Substitutions in a minibinder against a CoA-binding domain protein

The target was a CoA-binding domain-containing protein from Eubacteriales, possibly one domain of a longer chain. Its binding site combined a helical surface with several neighboring loops, and the binder was a helical miniprotein of 87 residues. All structures and effects on binding described here came from computer prediction, not from experiment.

Target sequence: MNIGELMKLKNWVVIGDVSNETKYANEILNKFKLKGYMVSGIHPKGGKGIYTNLKEVPYNIEAIDLCINAKYGIEFLKEAKELGIKNVLIQPGAESDEILKYCKENSINAIENCALIQLNHI

Starting binder sequence: MTPEERALAYFLNGEALKLYDEVMEALAKLHDENISEEERERILELVLGIVTFLMDAQEAGQKFSPELLEVLERITHAFHREEILDN

Folding the sequences together gives this model.
């Protein structure tokens, strides 16, 4: 599945510092919402309207936008595997050798691309 | 002129590489070991503002050449990488 096909999926989460208006993850979450996606934010610390894990999200998650440091991101991908989530969009800087290897070994479609640039084209 | 308006002017004047250099200089300050958290946040807010302003202009119908779009992509990737690696 290429980036264009990935962006046609409707049900997303953004994993990152989504409540902080000075952070890129917040801008991504807002742009997903603006473009009509079903999307929620996830951060280890939670917050108002923000989940701490994938299983709390009340809809079927088709894709993850991974926008958090890889030391935290790897644990979210393990949860994704357990829940059968097969698609991840990895933001610049969120990748690691461990994350890419984990996705390959567990049949998770991992694409490295910028969500904001892609959403701006829609 | 706001930094965002100046950035658009650079793009429209064929001076996008000047903007690239200025943004990269600003992002390089994030590696100064003496930088305050306030200065770090100010720089990140500035660059995010520029990136989103240029993207909004494009969505509103402003035409950017392929070369300008590549510069915008490079700035966006550099900014995002710096932000994520600092967290």
């Amino acid at each position: 599945m290429n980036i264009g096909e990935l962006m046609k999926l409707k049900n997303w989460v953004v994993i990152g510092d989504v409540s902080n208006e000075t952070k890129y993850a917040n801008e991504i979450l807002n742009k997903f919402k603006l473009k009509g996606y079903m999307v929620s934010g996830i951060h280890p610390k939670g917050g108002k309207g923000i989940y701490t894990n994938l299983k709390e999200v009340p809809y079927n998650i088709e894709a993850i936008d991974l926008c958090i440091n890889a030391k935290y991101g790897i644990e979210f991908l393990k949860e994704a595997k357990e829940l059968g989530i097969k698609n991840v969009l990895i933001q610049p800087g969120a990748e690691s050798d461990e994350i890419l290897k984990y996705c390959k070994e567990n049949s998770i479609n991992a694409i490295e691309n910028c969500a904001l640039i892609q959403l701006n084209h829609i | 002129m706001t930094p965002e308006e100046r950035a658009l002017a650079y793009f429209l004047n064929g001076e996008a590489l000047k903007l690239y250099d200025e943004v990269m200089e600003a992002l390089a300050k994030l590696h100064d070991e003496n930088i305050s958290e306030e200065e770090r946040e100010r720089i990140l807010e500035l660059v995010l503002g520029i990136v989103t302003f240029l993207m909004d202009a494009q969505e509103a119908g402003q035409k950017f050449s392929p070369e300008l779009l590549e510069v915008l992509e490079r700035i966006t990737h550099a900014f995002h990488r710096e932000e994520i690696l600092d967290n």

The target's helices offered the ring of Y24, the hydrophobic pair L116 and I117, and the charges of E27, K31 and K35. Its loops added E21 to K23, C67 to N69, and Q91 to E95. Binder helix 3 lay against the helical surface, while helix 4 ran from target I117 past Y24 to the loops. Each design was made from and compared with the reference, meaning the best design so far, initially the starting binder.

The substitution R81→Y, in binder helix 4, was predicted to impair binding. The arginine had rested against target G93 and formed a salt bridge with E95, whereas the tyrosine design could not be placed reliably on the target. A neutral ring cannot replace that charge pair, which was the likely cost. R81 stayed.

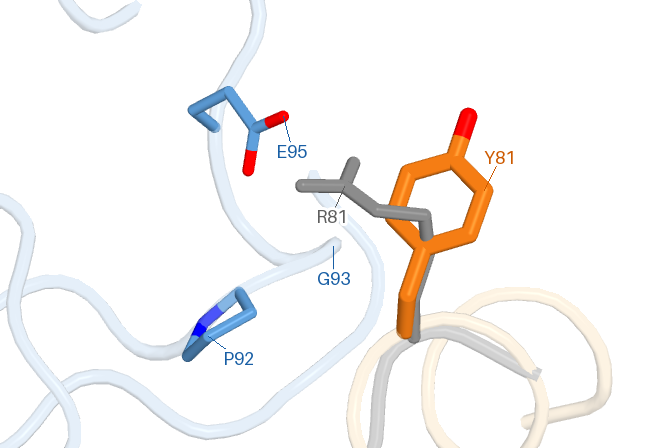
R81→Y beside target P92, G93 and E95, with the old side chain in gray, the new one in orange and target residues in blue. These views use one predicted model apiece and draw its polar contacts as dashes; a bond that most other predictions lack is treated as absent in the text.

In helix 3, L48→F was predicted to be harmless, with no clear gain. The leucine had touched target Y24, and the phenylalanine lay against T22, K23 and E27 instead. The larger side chain seemed to trade one patch of surface for another of similar value, and the reference was unchanged.

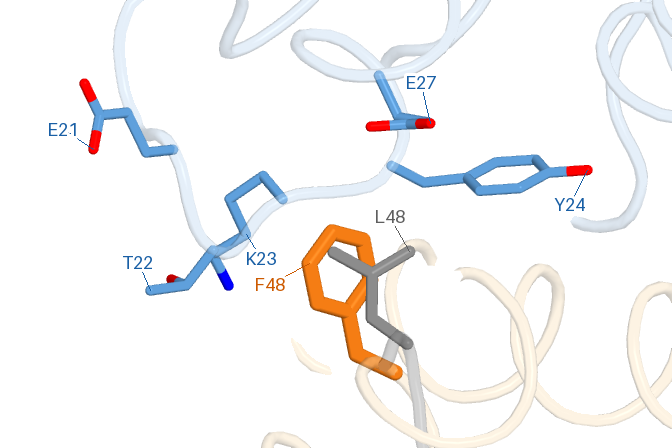
L48→F with target E21, T22, K23, Y24 and E27.

Farther along helix 3, E59→H was computed to be unfavorable. The glutamate had made salt bridges with target K31 and K35, and no dependable bound structure emerged with histidine. Being mostly uncharged at neutral pH, histidine was probably a poor partner for these lysines. E59 was kept.

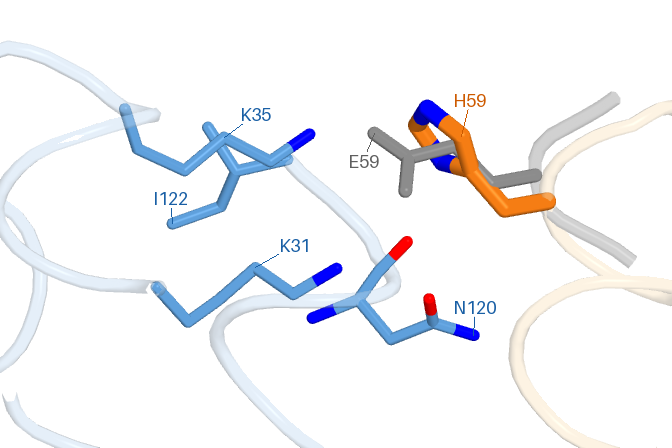
E59→H with target K31, K35, N120 and I122.

T52→I, also in helix 3, was predicted to improve binding. Both side chains leaned on target E27, so no new partner accounted for the gain. Isoleucine may have covered the nonpolar stem of that glutamate better, and it generally suits a helix better than threonine does. This design became the reference.

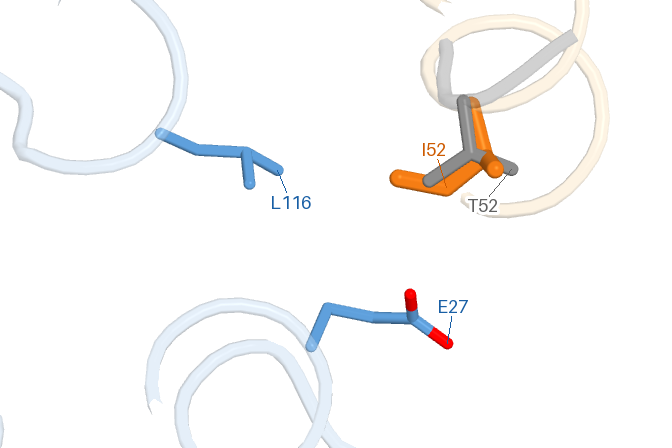
T52→I with target E27 and L116.

Q58→S + I84→R, in helices 3 and 4 respectively, was predicted to be very harmful. Binder Q58 had hydrogen-bonded to target N120, and I84 had nestled among target C67, I68, G93 and A94. The altered binder had no trustworthy placement. Serine may have been too short for the hydrogen bond, or arginine too long and charged for a largely nonpolar niche, but their effects could not be separated. Neither was kept.

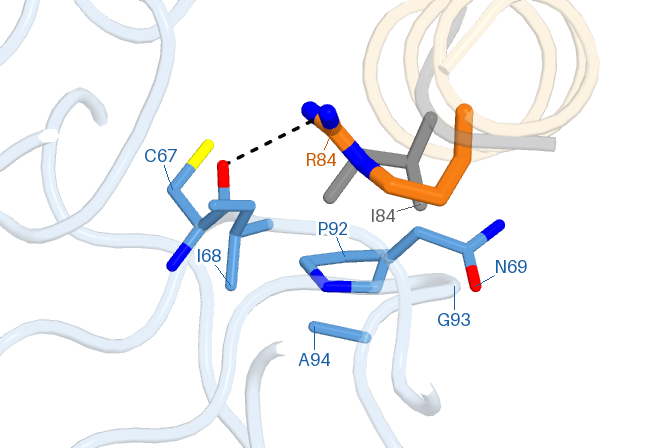
I84→R with the target loops C67 to N69 and P92 to A94.

R81→Y, repeated on the reference carrying I52, was computed to be strongly unfavorable. Arginine had again supplied the contact with target G93 and the salt bridge to E95, and again the complex was uncertain without it. The gain in helix 3 apparently could not compensate, and the design was dropped.

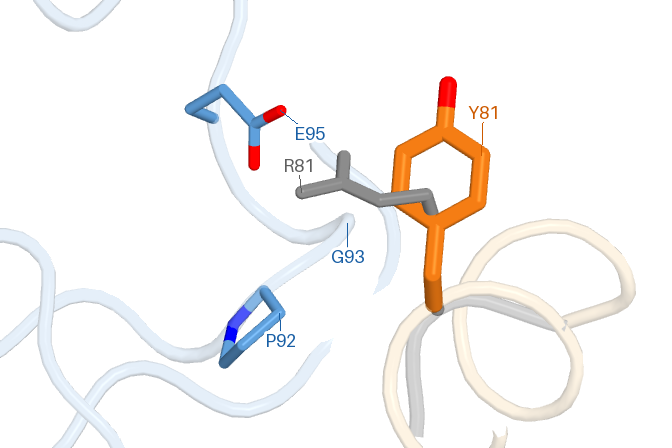
R81→Y with target P92, G93 and E95.

Back in helix 3, L48→Q was predicted to be harmful. In the current reference the leucine lay across target T22, Y24 and E27, while the glutamine design gave no reliable contacts to compare. A polar amide was presumably less suited than a hydrocarbon to sitting beside the tyrosine ring. The reference stood.

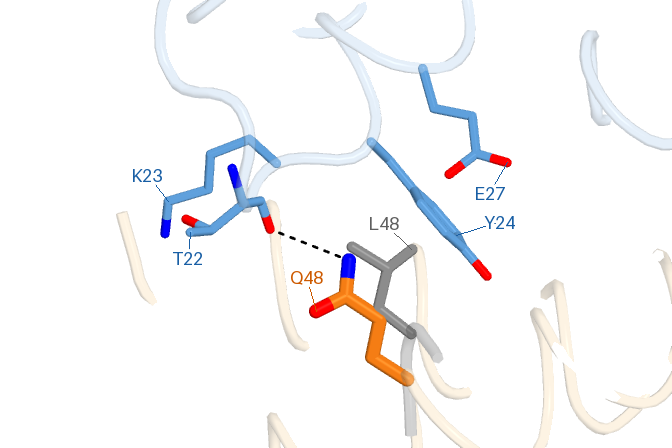
L48→Q with target T22, K23, Y24 and E27.

The pair L48→F + L85→K was predicted to be helpful. Binder F48 rested on target Y24 alone, where leucine had also reached T22 and E27. Near the end of helix 4, L85 had only grazed target N69 and G93, and K85 just brushed N69. Elsewhere, binder H80 gained a hydrogen bond to the backbone of target P92, which may have contributed. L48→F had been neutral by itself, but before I52 was present, so neither substitution could take sole credit. Both entered the new reference.

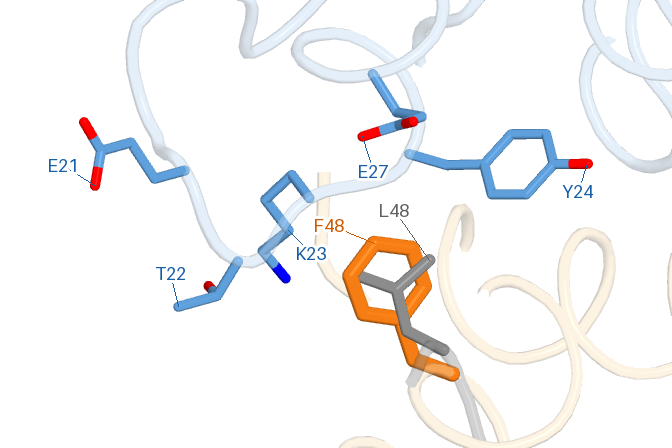
L48→F with target E21 to Y24 and E27.

M55→V + I84→L was predicted to impair binding severely. In helix 3, the methionine had covered target L116 and I117; valine gave up that packing and showed only a backbone hydrogen bond to N120. Leucine at binder position 84 retained target I68, G93 and A94, with a backbone hydrogen bond to N69, but lost C67. Binder T76 also left target I117, although binder D56 gained a salt bridge with target K31. Thinner hydrophobic packing was a plausible cause, with the share of each substitution unknown. Both were discarded.

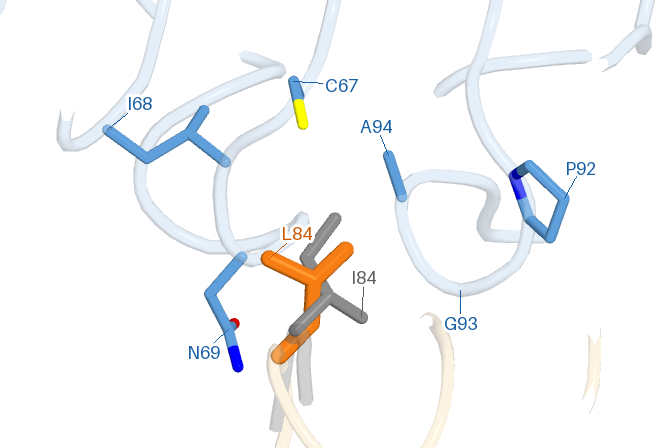
I84→L with target C67, I68, N69, P92, G93 and A94.

In helix 4, H77→I was computed to be neutral. Isoleucine sat against target P92 as histidine had, while binder F48 picked up target E27 and binder R81 lost its contact with target G93. Packing against the proline ring apparently did not require histidine's polar atoms. The reference retained H77.

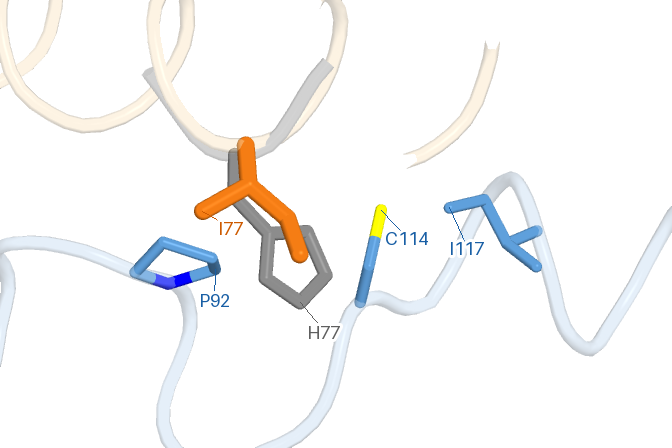
H77→I with target P92, C114 and I117.

One helical turn away, R81→K was predicted to be harmful. The arginine had stretched along target P92 and G93 to pair with E95, and lysine kept only P92. Positive charge alone thus seemed insufficient, perhaps because reaching the glutamate took arginine's length and broad guanidinium group. Lysine was not adopted.

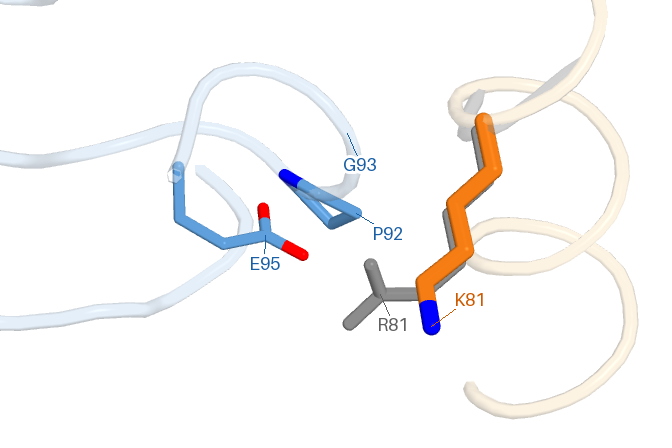
R81→K with target P92, G93 and E95.

At the same position, R81→M was computed to be highly unfavorable. Arginine's contacts with target P92, G93 and E95 gave way to a complex too uncertain to interpret. Methionine is long and flexible but uncharged, so the result suggested that a nonpolar chain could not stand in for the salt bridge. R81 remained.

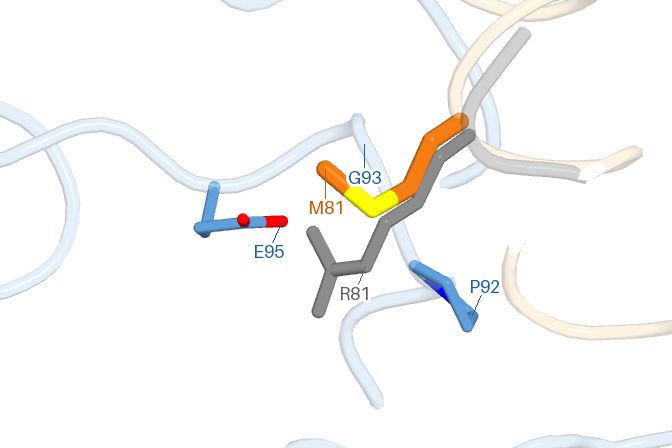
R81→M beside target P92, G93 and E95.

E73→I + E83→N, both in helix 4, was predicted to impair binding. Isoleucine kept the contact with target I117 and added I122. Binder E83 had lain against target K23 and Y24 and hydrogen-bonded to the Y24 backbone. Asparagine kept that bond and the K23 contact and added hydrogen bonds with T22 and K23, but no longer packed against Y24. Binder M55 also reached target I122, and binder H80 hydrogen-bonded to target Q91. These mostly added contacts did not explain the decline, and the pair was set aside.

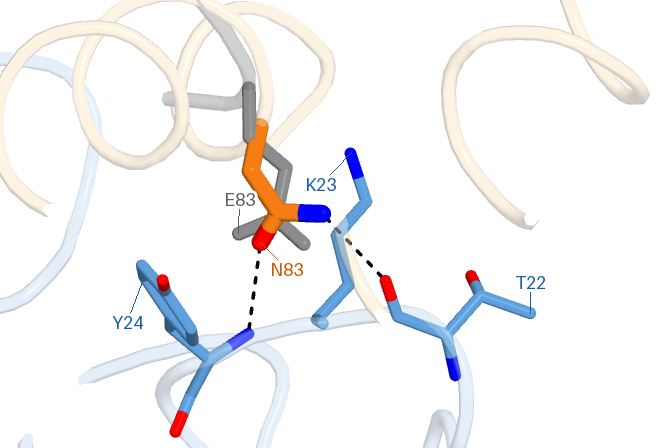
E83→N with target T22, K23 and Y24.

F79→E, in helix 4, was predicted to be very harmful. The phenylalanine had rested against target Y24, and with glutamate the binder found no well-defined position. A carboxylate is costly to shield from water, and placing one against the tyrosine ring may have been the problem. The reference did not change.

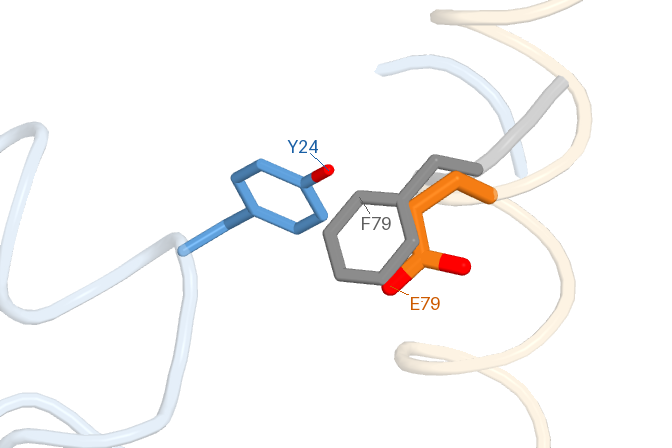
F79→E with target Y24.

In helix 3, F48→V was computed to be strongly unfavorable. Where phenylalanine had packed against target Y24, valine only skimmed T22 and Y24. Binder R81 also lost target G93, while binder M55 gained a backbone hydrogen bond to target N120. Taken with leucine and glutamine, this suggested that the position needed reach as well as hydrophobicity. F48 was kept.

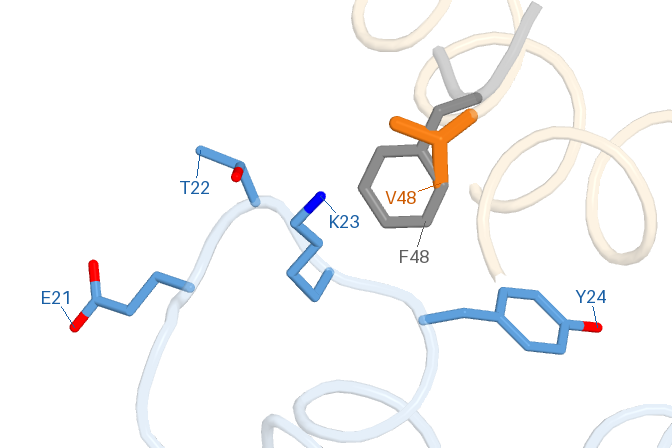
F48→V with target E21, T22, K23 and Y24.

R81→H, in helix 4, was predicted to impair binding greatly. Histidine touched target G93 but lost both P92 and the salt bridge with E95. It was probably too short and too weakly charged to engage the glutamate, and it was not carried forward.

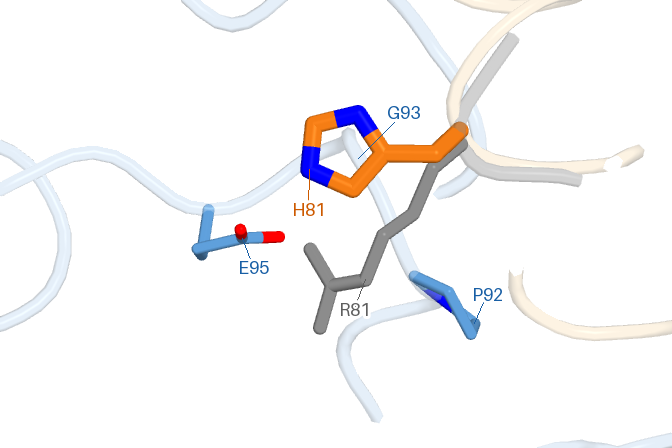
R81→H with target P92, G93 and E95.

The design with R81→V was computed to be highly unfavorable. Valine kept target P92 but neither G93 nor E95. The change spread to its binder neighbors: H80 exchanged its hydrogen bond to the target P92 backbone for one to Q91, and I84 lost target I68. Removing the salt bridge may have altered how this end of the helix sat on the loops. Arginine was retained.

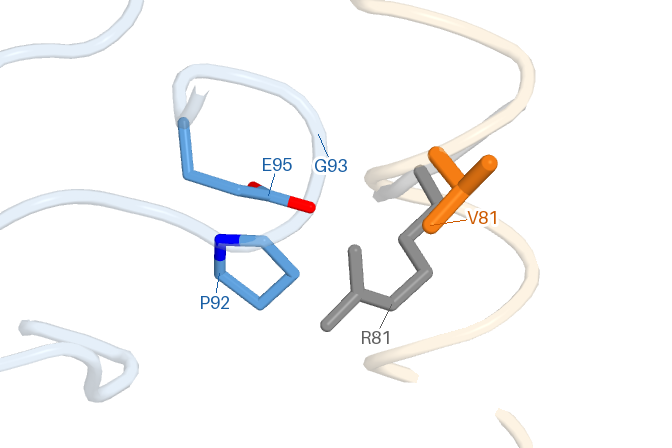
R81→V beside target P92, G93 and E95.

F79→S, in helix 4, was predicted to improve binding greatly. Phenylalanine had offered target Y24 only packing, whereas serine both touched it and hydrogen-bonded to it. Helix 3 gained contacts too: binder E41 formed a salt bridge with target K23, binder E45 met target T22, and binder F48 reached target E27. In exchange, binder E59 lost its salt bridge to target K31, binder T76 left target Y24, and binder H80 lost its bond to the target P92 backbone. A small, neutral hydroxyl may have satisfied the tyrosine while letting the helices settle differently, without the penalty of glutamate's charge. This design became the reference.

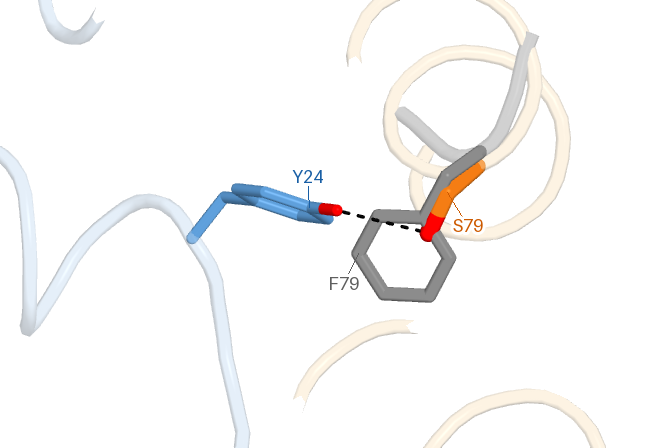
F79→S with target Y24.

That reference was the best design overall. It carried L48→F + T52→I + F79→S + L85→K and was predicted to bind far better than the starting binder, with a confidently modelled interface.

Final binder sequence: MTPEERALAYFLNGEALKLYDEVMEALAKLHDENISEEERERILELVFGIVIFLMDAQEAGQKFSPELLEVLERITHASHREEIKDN

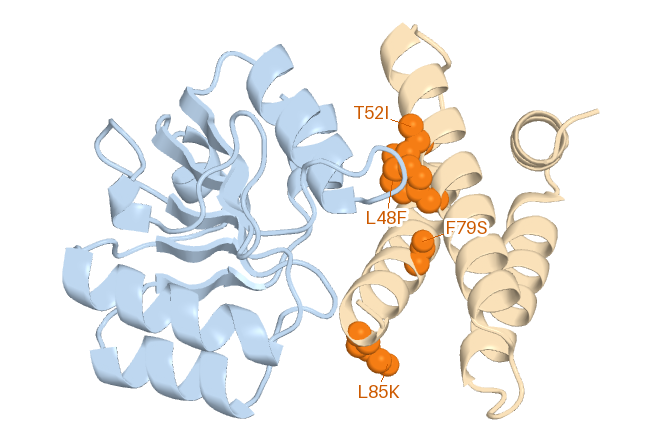
The final complex, with the target in pale blue, the binder in pale orange and side chains that differ from the start as orange spheres.

Overall, the predictions favored a binder that surrounded target Y24 and paired with the charges at the edges of the site. Near Y24, they preferred a large hydrophobic residue at binder position 48, phenylalanine or leucine, and serine at 79, with isoleucine at 52 against target E27. They consistently favored arginine at 81 for target E95, and preferred glutamate to histidine at 59, facing target K35. Position 77 accepted histidine or isoleucine against target P92, and the separate value of K85 remained unknown.

The modelled interface also rested on binder H80, which was never varied and lay among target Y24, C67, Q91 and P92. Binder M55 on target L116, binder E83 at target K23 and Y24, and binder I84 between the loops all appeared worth keeping, although each was changed only as part of a pair. The predictions argued against a short or polar side chain at 48, a negative charge at 79, and every replacement tried for R81, even lysine.